Researcher: The target is a PTS EIIB type-2 domain-containing protein from Mycoplasmatota: MKIKCVCGSGLGSSLLLELNVKSVLEKLKINYDSVEHTNISSFDSFDVDLVIIGADVAPSLDFDKSKMVILTNILSKEELEIKLKKTLKIS

The starting binder is a nanobody, numbered sequentially along its chain: DVQLQESGGGLVQAGGSLRLSCAASGSIADYVNKGWWRQAPGKEREFVARINIFGTTKLADSVKGRFTISIDSAENTLALQMNRLKPEDTAVYYCFAGSTVEYWGQGTQVTVSS

Structure prediction before any mutation:
């Protein structure tokens, strides 16, 4: 599973989101191949399974919405875990 | 508990093909983690292939281009198509599946003779 994290601004926010995604995936014992961060202008949809993105920029991204985890608080691990489980159909 | 049962193993000549199947008691397509590992005599268990819920696959470098992993939703099975088999592919092949807990089959023997 190849995952990209997209934030509206601040390279630091994208890095923190990436670290939170890795932490949650490892806690849930979900296999992943990569987790990378990018800004919206550099986003490339090639070979991407899942996007984790802020609600402020999600409307601007051309990607399958069923494969997007949209966060209102990109720093909340709790929001991330809840929404990630829902997207991955984990009860 | 999820019950997994492998089938399709056997003896085959080098260059031949086999198709392994893994039948599951639950919906195999819905497990986040699912795939195949193998163990040759005297070696540690090694990763062979996995498929995620989006249908994207990962294969070990040693089998890439020769093996294909797929899901048959109608039969509720996880399949491993093995082509151009080599003696080095001789092993017990294990199916695994799960989300928060991983379950394993008992394994099926694949033997590739020269």
């Amino acid at each position: 599973m190849k995952i990209k994290c997209v934030c509206g601004s601040g390279l630091g926010s994208s890095l923190l989101l990436e670290l939170n995604v890795k932490s949650v995936l490892e806690k849930l014992k979900i296999n992943y191949d990569s987790v990378e961060h990018t800004n919206i202008s550099s986003f490339d949809s090639f070979d991407v399974d899942l996007v984790i993105i802020g609600a402020d920029v999600a409307p601007s991204l051309d990607f399958d919405k069923s494969k997007m985890v949209i966060l209102t608080n990109i720093l909340s691990k709790e929001e991330l875990e809840i929404k990630l489980k829902k997207t991955l159909k984990i009860s | 508990d999820v019950q997994l049962q492998e089938s399709g193993g056997g003896l085959v000549q080098a260059g031949g093909s086999l198709r392994l199947s893994c039948a599951a008691s639950g919906s195999i397509a819905d497990y986040v983690n699912k795939g195949w590992w193998r163990q040759a005599p005297g070696k540690e268990r090694e990763f062979v292939a996995r498929i995620n819920i989006f249908g994207t696959t990962k294969l070990a470098d040693s089998v890439k281009g020769r093996f294909t992993i797929s899901i048959d939703s109608a039969e509720n099975t996880l399949a491993l198509q093995m082509n151009r088999l080599k003696p080095e592919d001789t092993a017990v092949y294990y199916c695994f599946a799960g989300s928060t807990v991983e379950y394993w089959g008992q394994g099926t023997q694949v033997t590739v003779s020269s």

How does it sit?

Modeller: All structures and outcomes here are computed, not measured. In CDR2, F54 lies against the target's M1, D49, L50, K67 and L88, and I53 also meets L88. N52 and T56 hydrogen-bond to target D49, while R50 rests on target N31 and forms a salt bridge with D33. In CDR1, V32 contacts target I30 and I90, and N33 hydrogen-bonds to K29 and N31.

Researcher: Might the V101→E variant be expected to bind more poorly?

Modeller: No; binding should be similar. Neither side chain at this CDR3 position keeps contact with the target, which may be why the charge is tolerated. The starting design remains the parent sequence, the best so far and the base for each swap.

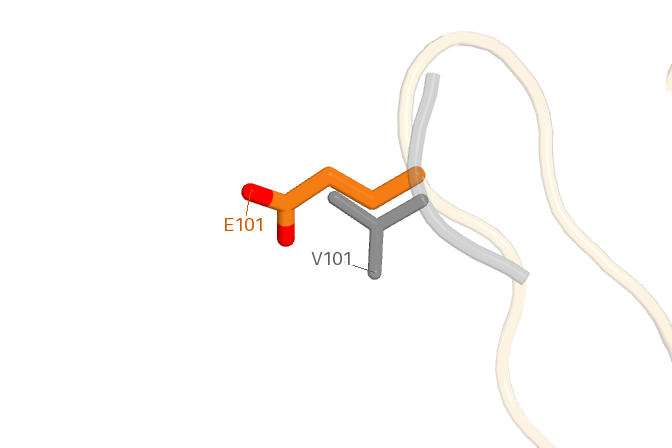
V101→E, with the old side chain gray and the new one orange; target residues, blue in these close-ups, are too distant to appear. Each close-up shows one of several predicted models, with close polar atoms joined by dashes; some don't hold up in repeat predictions, and the text doesn't count them.

Researcher: Comment on whether S99→Y favours or disfavours binding.

Modeller: It is predicted to disfavour binding strongly. This CDR3 serine only grazes target L28, K29 and I90, yet tyrosine leaves no reliable binding pose. The ring may not fit.

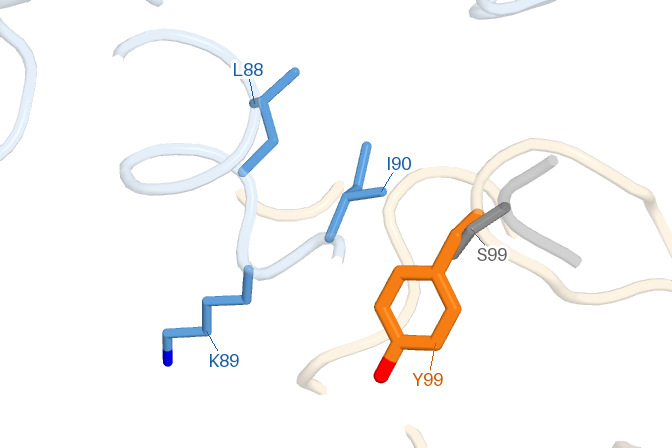
S99→Y beside target L88, K89 and I90.

Researcher: Is R50→F a stronger or weaker binder than the parent sequence?

Modeller: Far weaker, by prediction. Arginine pairs with target D33 and leans on N31. Phenylalanine cannot supply that positive charge, and the variant's placement becomes uncertain.

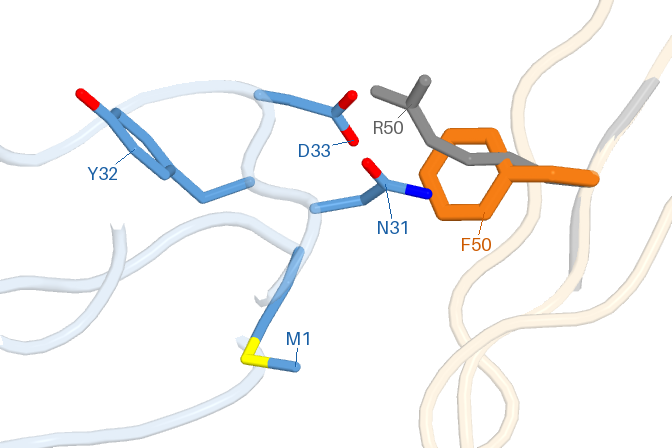
R50→F, laid onto the earlier design's pose, near target M1, N31, Y32 and D33.

Researcher: Does T56→I favour binding or disfavour it?

Modeller: It disfavours modelled binding heavily, and no dependable pose emerges. Isoleucine is branched like threonine but lacks its hydroxyl, so losing the hydrogen bond to target D49 is a likely cause.

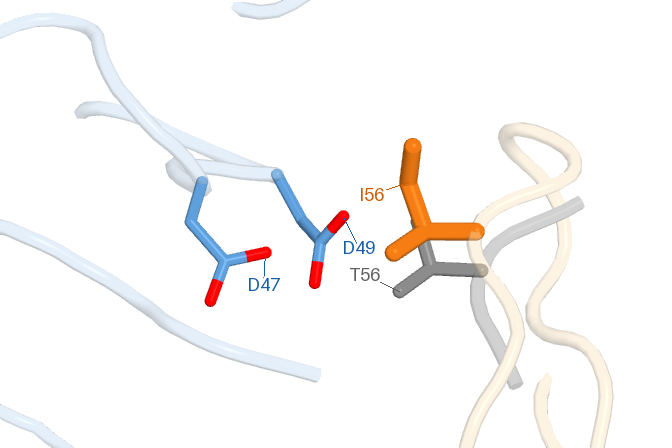
T56→I beside target D47 and D49.

Researcher: Classify the predicted effect of A29→E on binding as increased, decreased or unchanged.

Modeller: Greatly increased, so this becomes the parent sequence. Neither alanine nor glutamate at this CDR1 position holds a target contact, so the effect seems indirect. The binder's D30 and I53 now reach target K89, and F54 reaches T87. Meanwhile V32 leaves target I30 and I90, and N33 loses its bond to the K29 backbone.

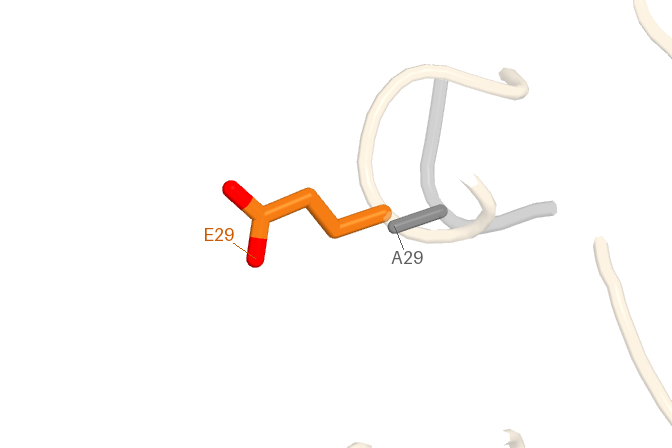
A29→E, with no target residue near enough to draw.

Researcher: On that new parent, might S99→R be expected to bind more poorly?

Modeller: Yes, much poorer binding is expected. Serine now rests against target I90, whereas arginine gives no trustworthy pose. A long, charged chain may suit that hydrophobic neighbour badly.

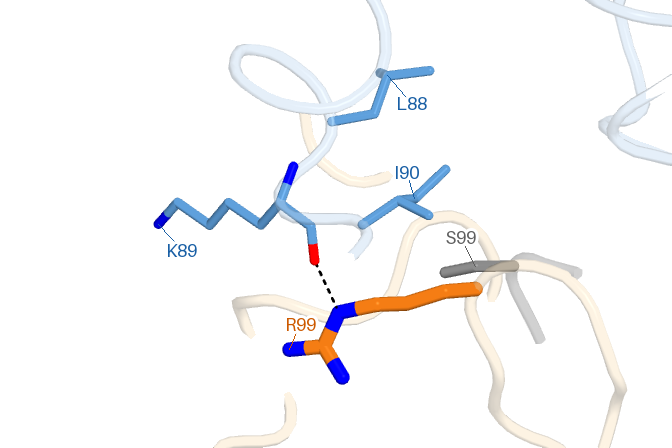
S99→R near target L88, K89 and I90.

Researcher: What is the predicted effect of S99→M?

Modeller: It strongly disfavours binding. Methionine might seem a natural partner for target I90, but serine's contact gives way to an uncertain pose. Hydrophobic character evidently isn't enough.

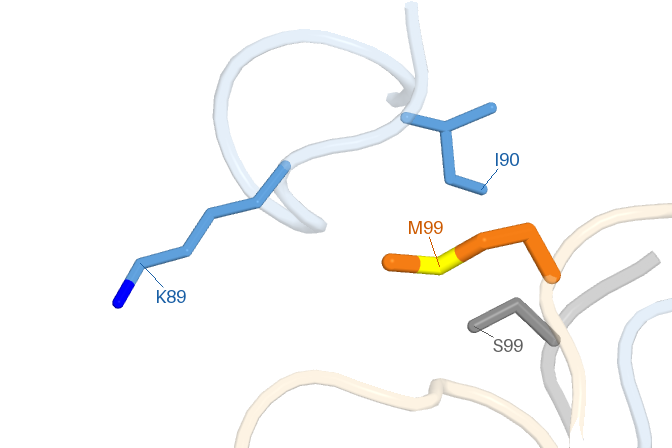
S99→M next to target K89 and I90.

Researcher: Should I53→V bind more strongly or more weakly than the parent sequence?

Modeller: Much more weakly, in the prediction. Isoleucine lies against target L88 and K89; valine, a carbon shorter, only brushes L88, and the binder's F54 loses T87. V32 regains target I90 and K58 pairs with target D33, but apparently neither makes up for the lost reach.

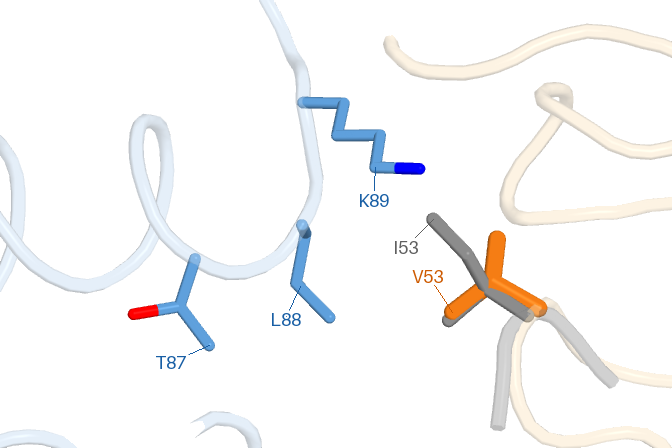
I53→V alongside target T87, L88 and K89.

Researcher: With E29 in the binder, does R50→F favour binding or disfavour it?

Modeller: It is again predicted to disfavour it sharply, with no settled pose. Arginine's contact in this parent is the salt bridge to target D33, which points to the charge as what matters.

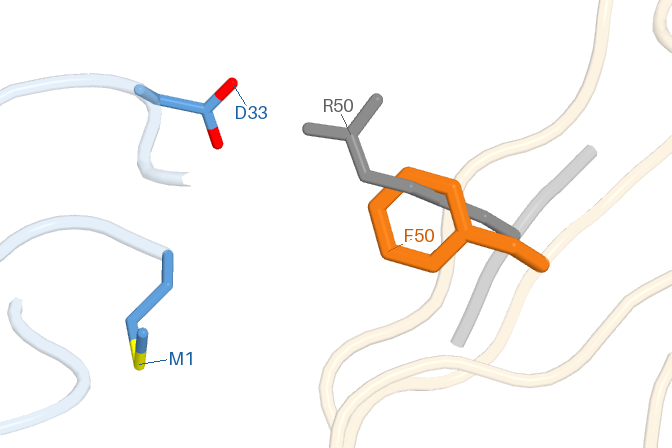
R50→F near target M1 and D33.

Researcher: How would you classify the effect of F54→T?

Modeller: Predicted binding is greatly decreased. The ring spans target M1, D49, L50, K67, T87 and L88. Small, polar threonine probably cannot fill that space, and the variant has no convincing placement.

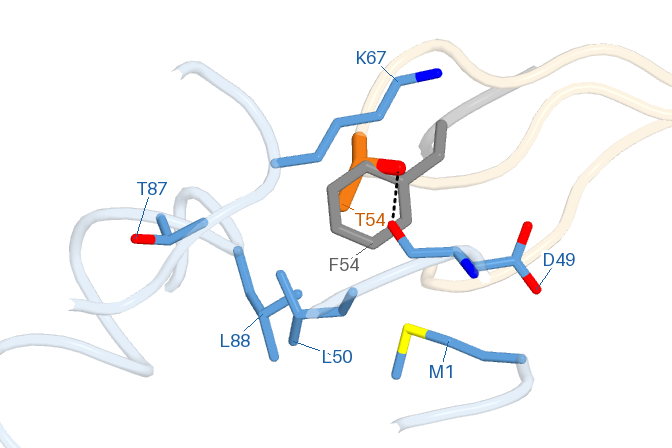
F54→T among target M1, D49, L50, K67, T87 and L88.

Researcher: Might S99→N be expected to weaken binding?

Modeller: Yes, it should be far weaker. Asparagine keeps serine's contact with target I90, but the binder's D30 and I53 lose K89, including D30's salt bridge. V32 returns to target I30 and I90, and N33 to the K29 backbone. This largely reverses the shift seen with A29→E, suggesting that the arrangement around target K89 matters.

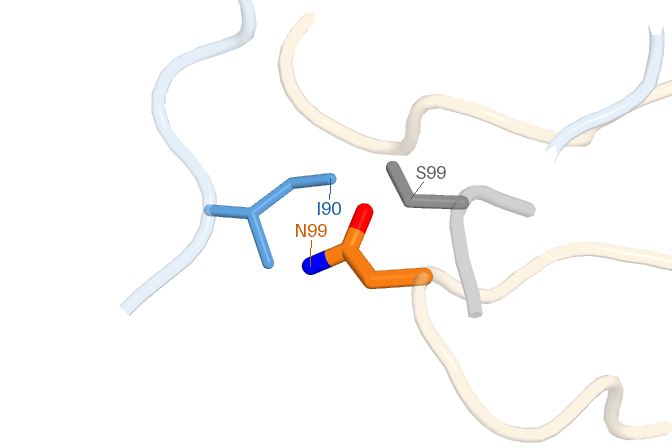
S99→N beside target I90.

Researcher: Comment on how F54→I affects binding.

Modeller: It is computed to disfavour binding severely. Isoleucine is hydrophobic too, yet no reliable pose replaces the ring's contacts around target M1, L50 and L88. The site seems to need a broad, flat side chain.

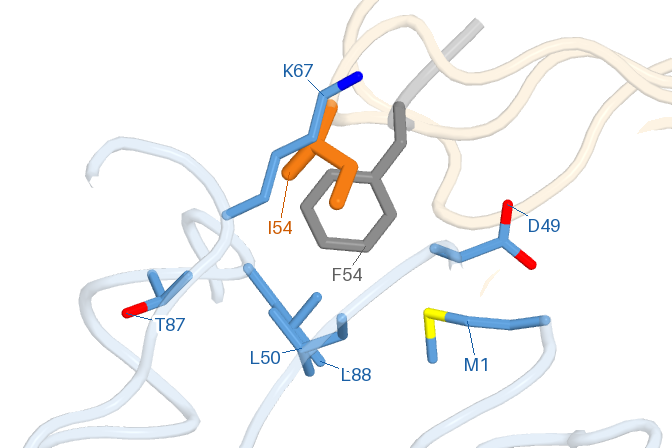
F54→I amid target M1, D49, L50, K67, T87 and L88.

Researcher: Is S99→G stronger or weaker than the parent sequence?

Modeller: Far weaker, as modelled. Glycine gives up serine's contact with target I90 and only skims K29 and I30, though the binder's V32 picks up I90. Crowding can't explain every result here, then. Serine may offer both the right size and some control of loop shape.

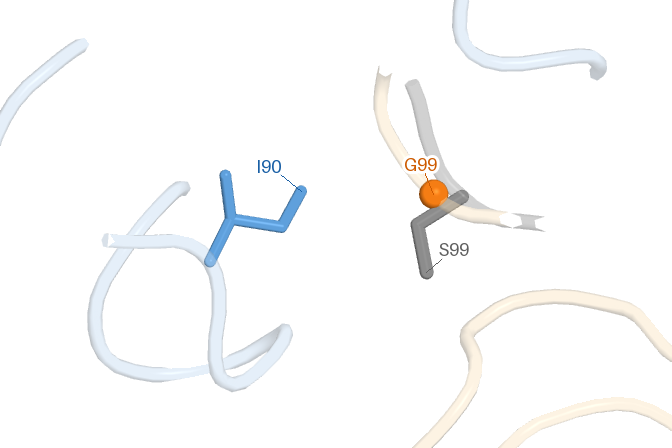
S99→G near target I90.

Researcher: Does G98→E favour binding or disfavour it?

Modeller: It favours predicted binding, and becomes the parent sequence, with E29 retained. Glycine has no lasting target contact, while glutamate reaches from CDR3 to hydrogen-bond with target N31, whose amide suits a carboxylate. The binder's V32 also regains target I30 and K58 forms a salt bridge with D33, although T100 leaves target L28.

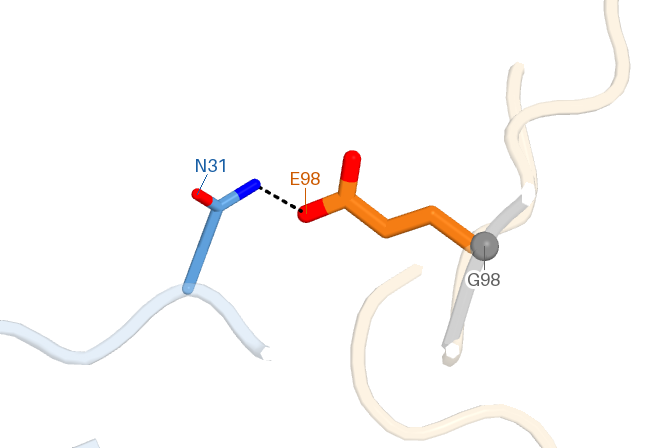
G98→E beside target N31.

Researcher: Classify the effect of R50→V on that parent.

Modeller: Greatly decreased binding is predicted. Valine makes no persistent target contact where arginine pairs with D33. Small or aromatic, the uncharged replacements tried seem unable to stand in for that salt bridge.

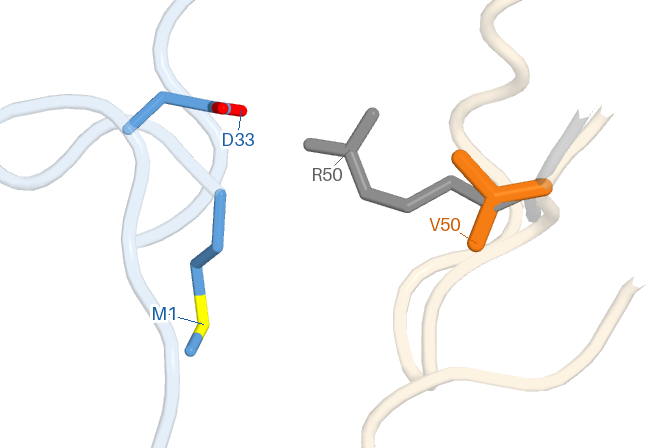
R50→V near target M1 and D33.

Researcher: Might V32→L be expected to bind more poorly?

Modeller: Yes, poorer binding is expected. Leucine keeps valine's contact with target I30 and adds L88, but the binder's K58 loses its salt bridge to D33. The extra bulk may nudge the binder out of position.

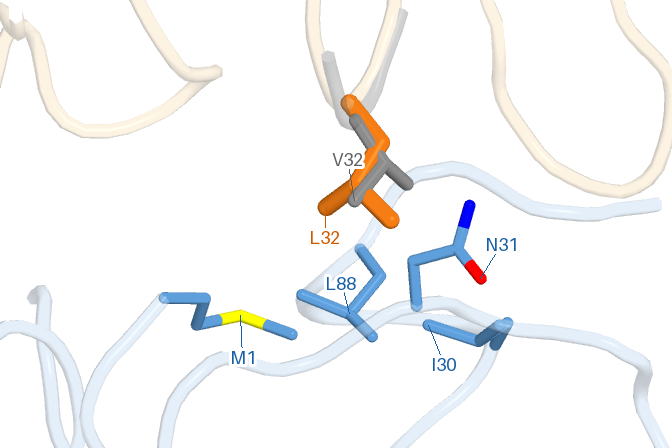
V32→L among target M1, I30, N31 and L88.

Researcher: And does F54→K favour or disfavour binding?

Modeller: It strongly disfavours it in the model. Lysine could in principle pair with target D49, but no credible pose results. It gives up the ring's surface and would bring charge close to target L50, L88 and the like-charged K67.

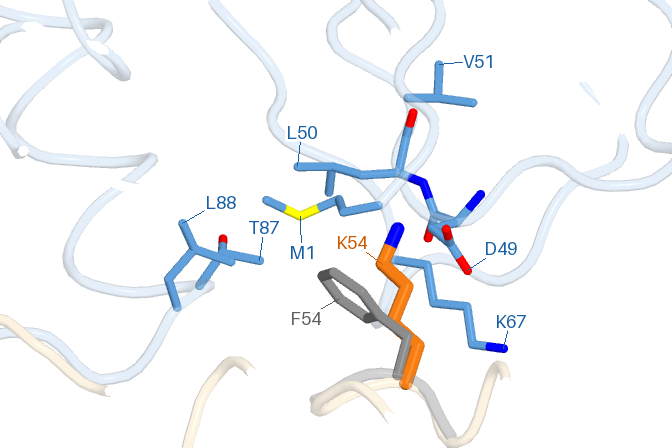
F54→K, laid onto the earlier design's pose, near target M1, D49, L50, K67 and L88.

Researcher: Which design is best overall?

Modeller: The one carrying A29→E + G98→E. It is predicted to bind far better than the start, with a confidently modelled interface.

Its sequence is: DVQLQESGGGLVQAGGSLRLSCAASGSIEDYVNKGWWRQAPGKEREFVARINIFGTTKLADSVKGRFTISIDSAENTLALQMNRLKPEDTAVYYCFAESTVEYWGQGTQVTVSS

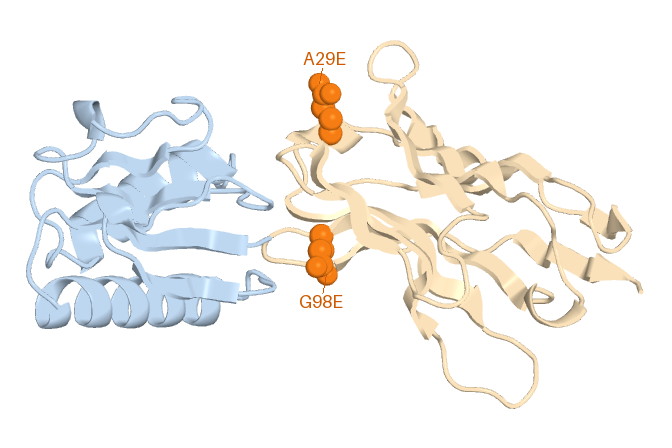
The final complex, target pale blue and binder pale orange, with the A29→E + G98→E side chains as orange spheres.

Researcher: What does this target want from a binder?

Modeller: The predictions favour a CDR2 core: an aromatic ring at 54 against target M1, L50 and L88, isoleucine at 53 reaching L88 and K89, and hydrogen bonds from N52 and T56 to target D49. Arginine at 50 pairs with target D33, joined by K58.

Around that core, they favour glutamate at 98 for target N31, compact valine at 32 for I30, and glutamate at 29, which seems to help indirectly as the binder's D30 pairs with target K89. Serine at 99 beats every alternative tried, larger or smaller, while 101 tolerates glutamate.

They argue against losing the charge at 50, the ring at 54 or the hydroxyl at 56, and against shortening 53 or enlarging 32.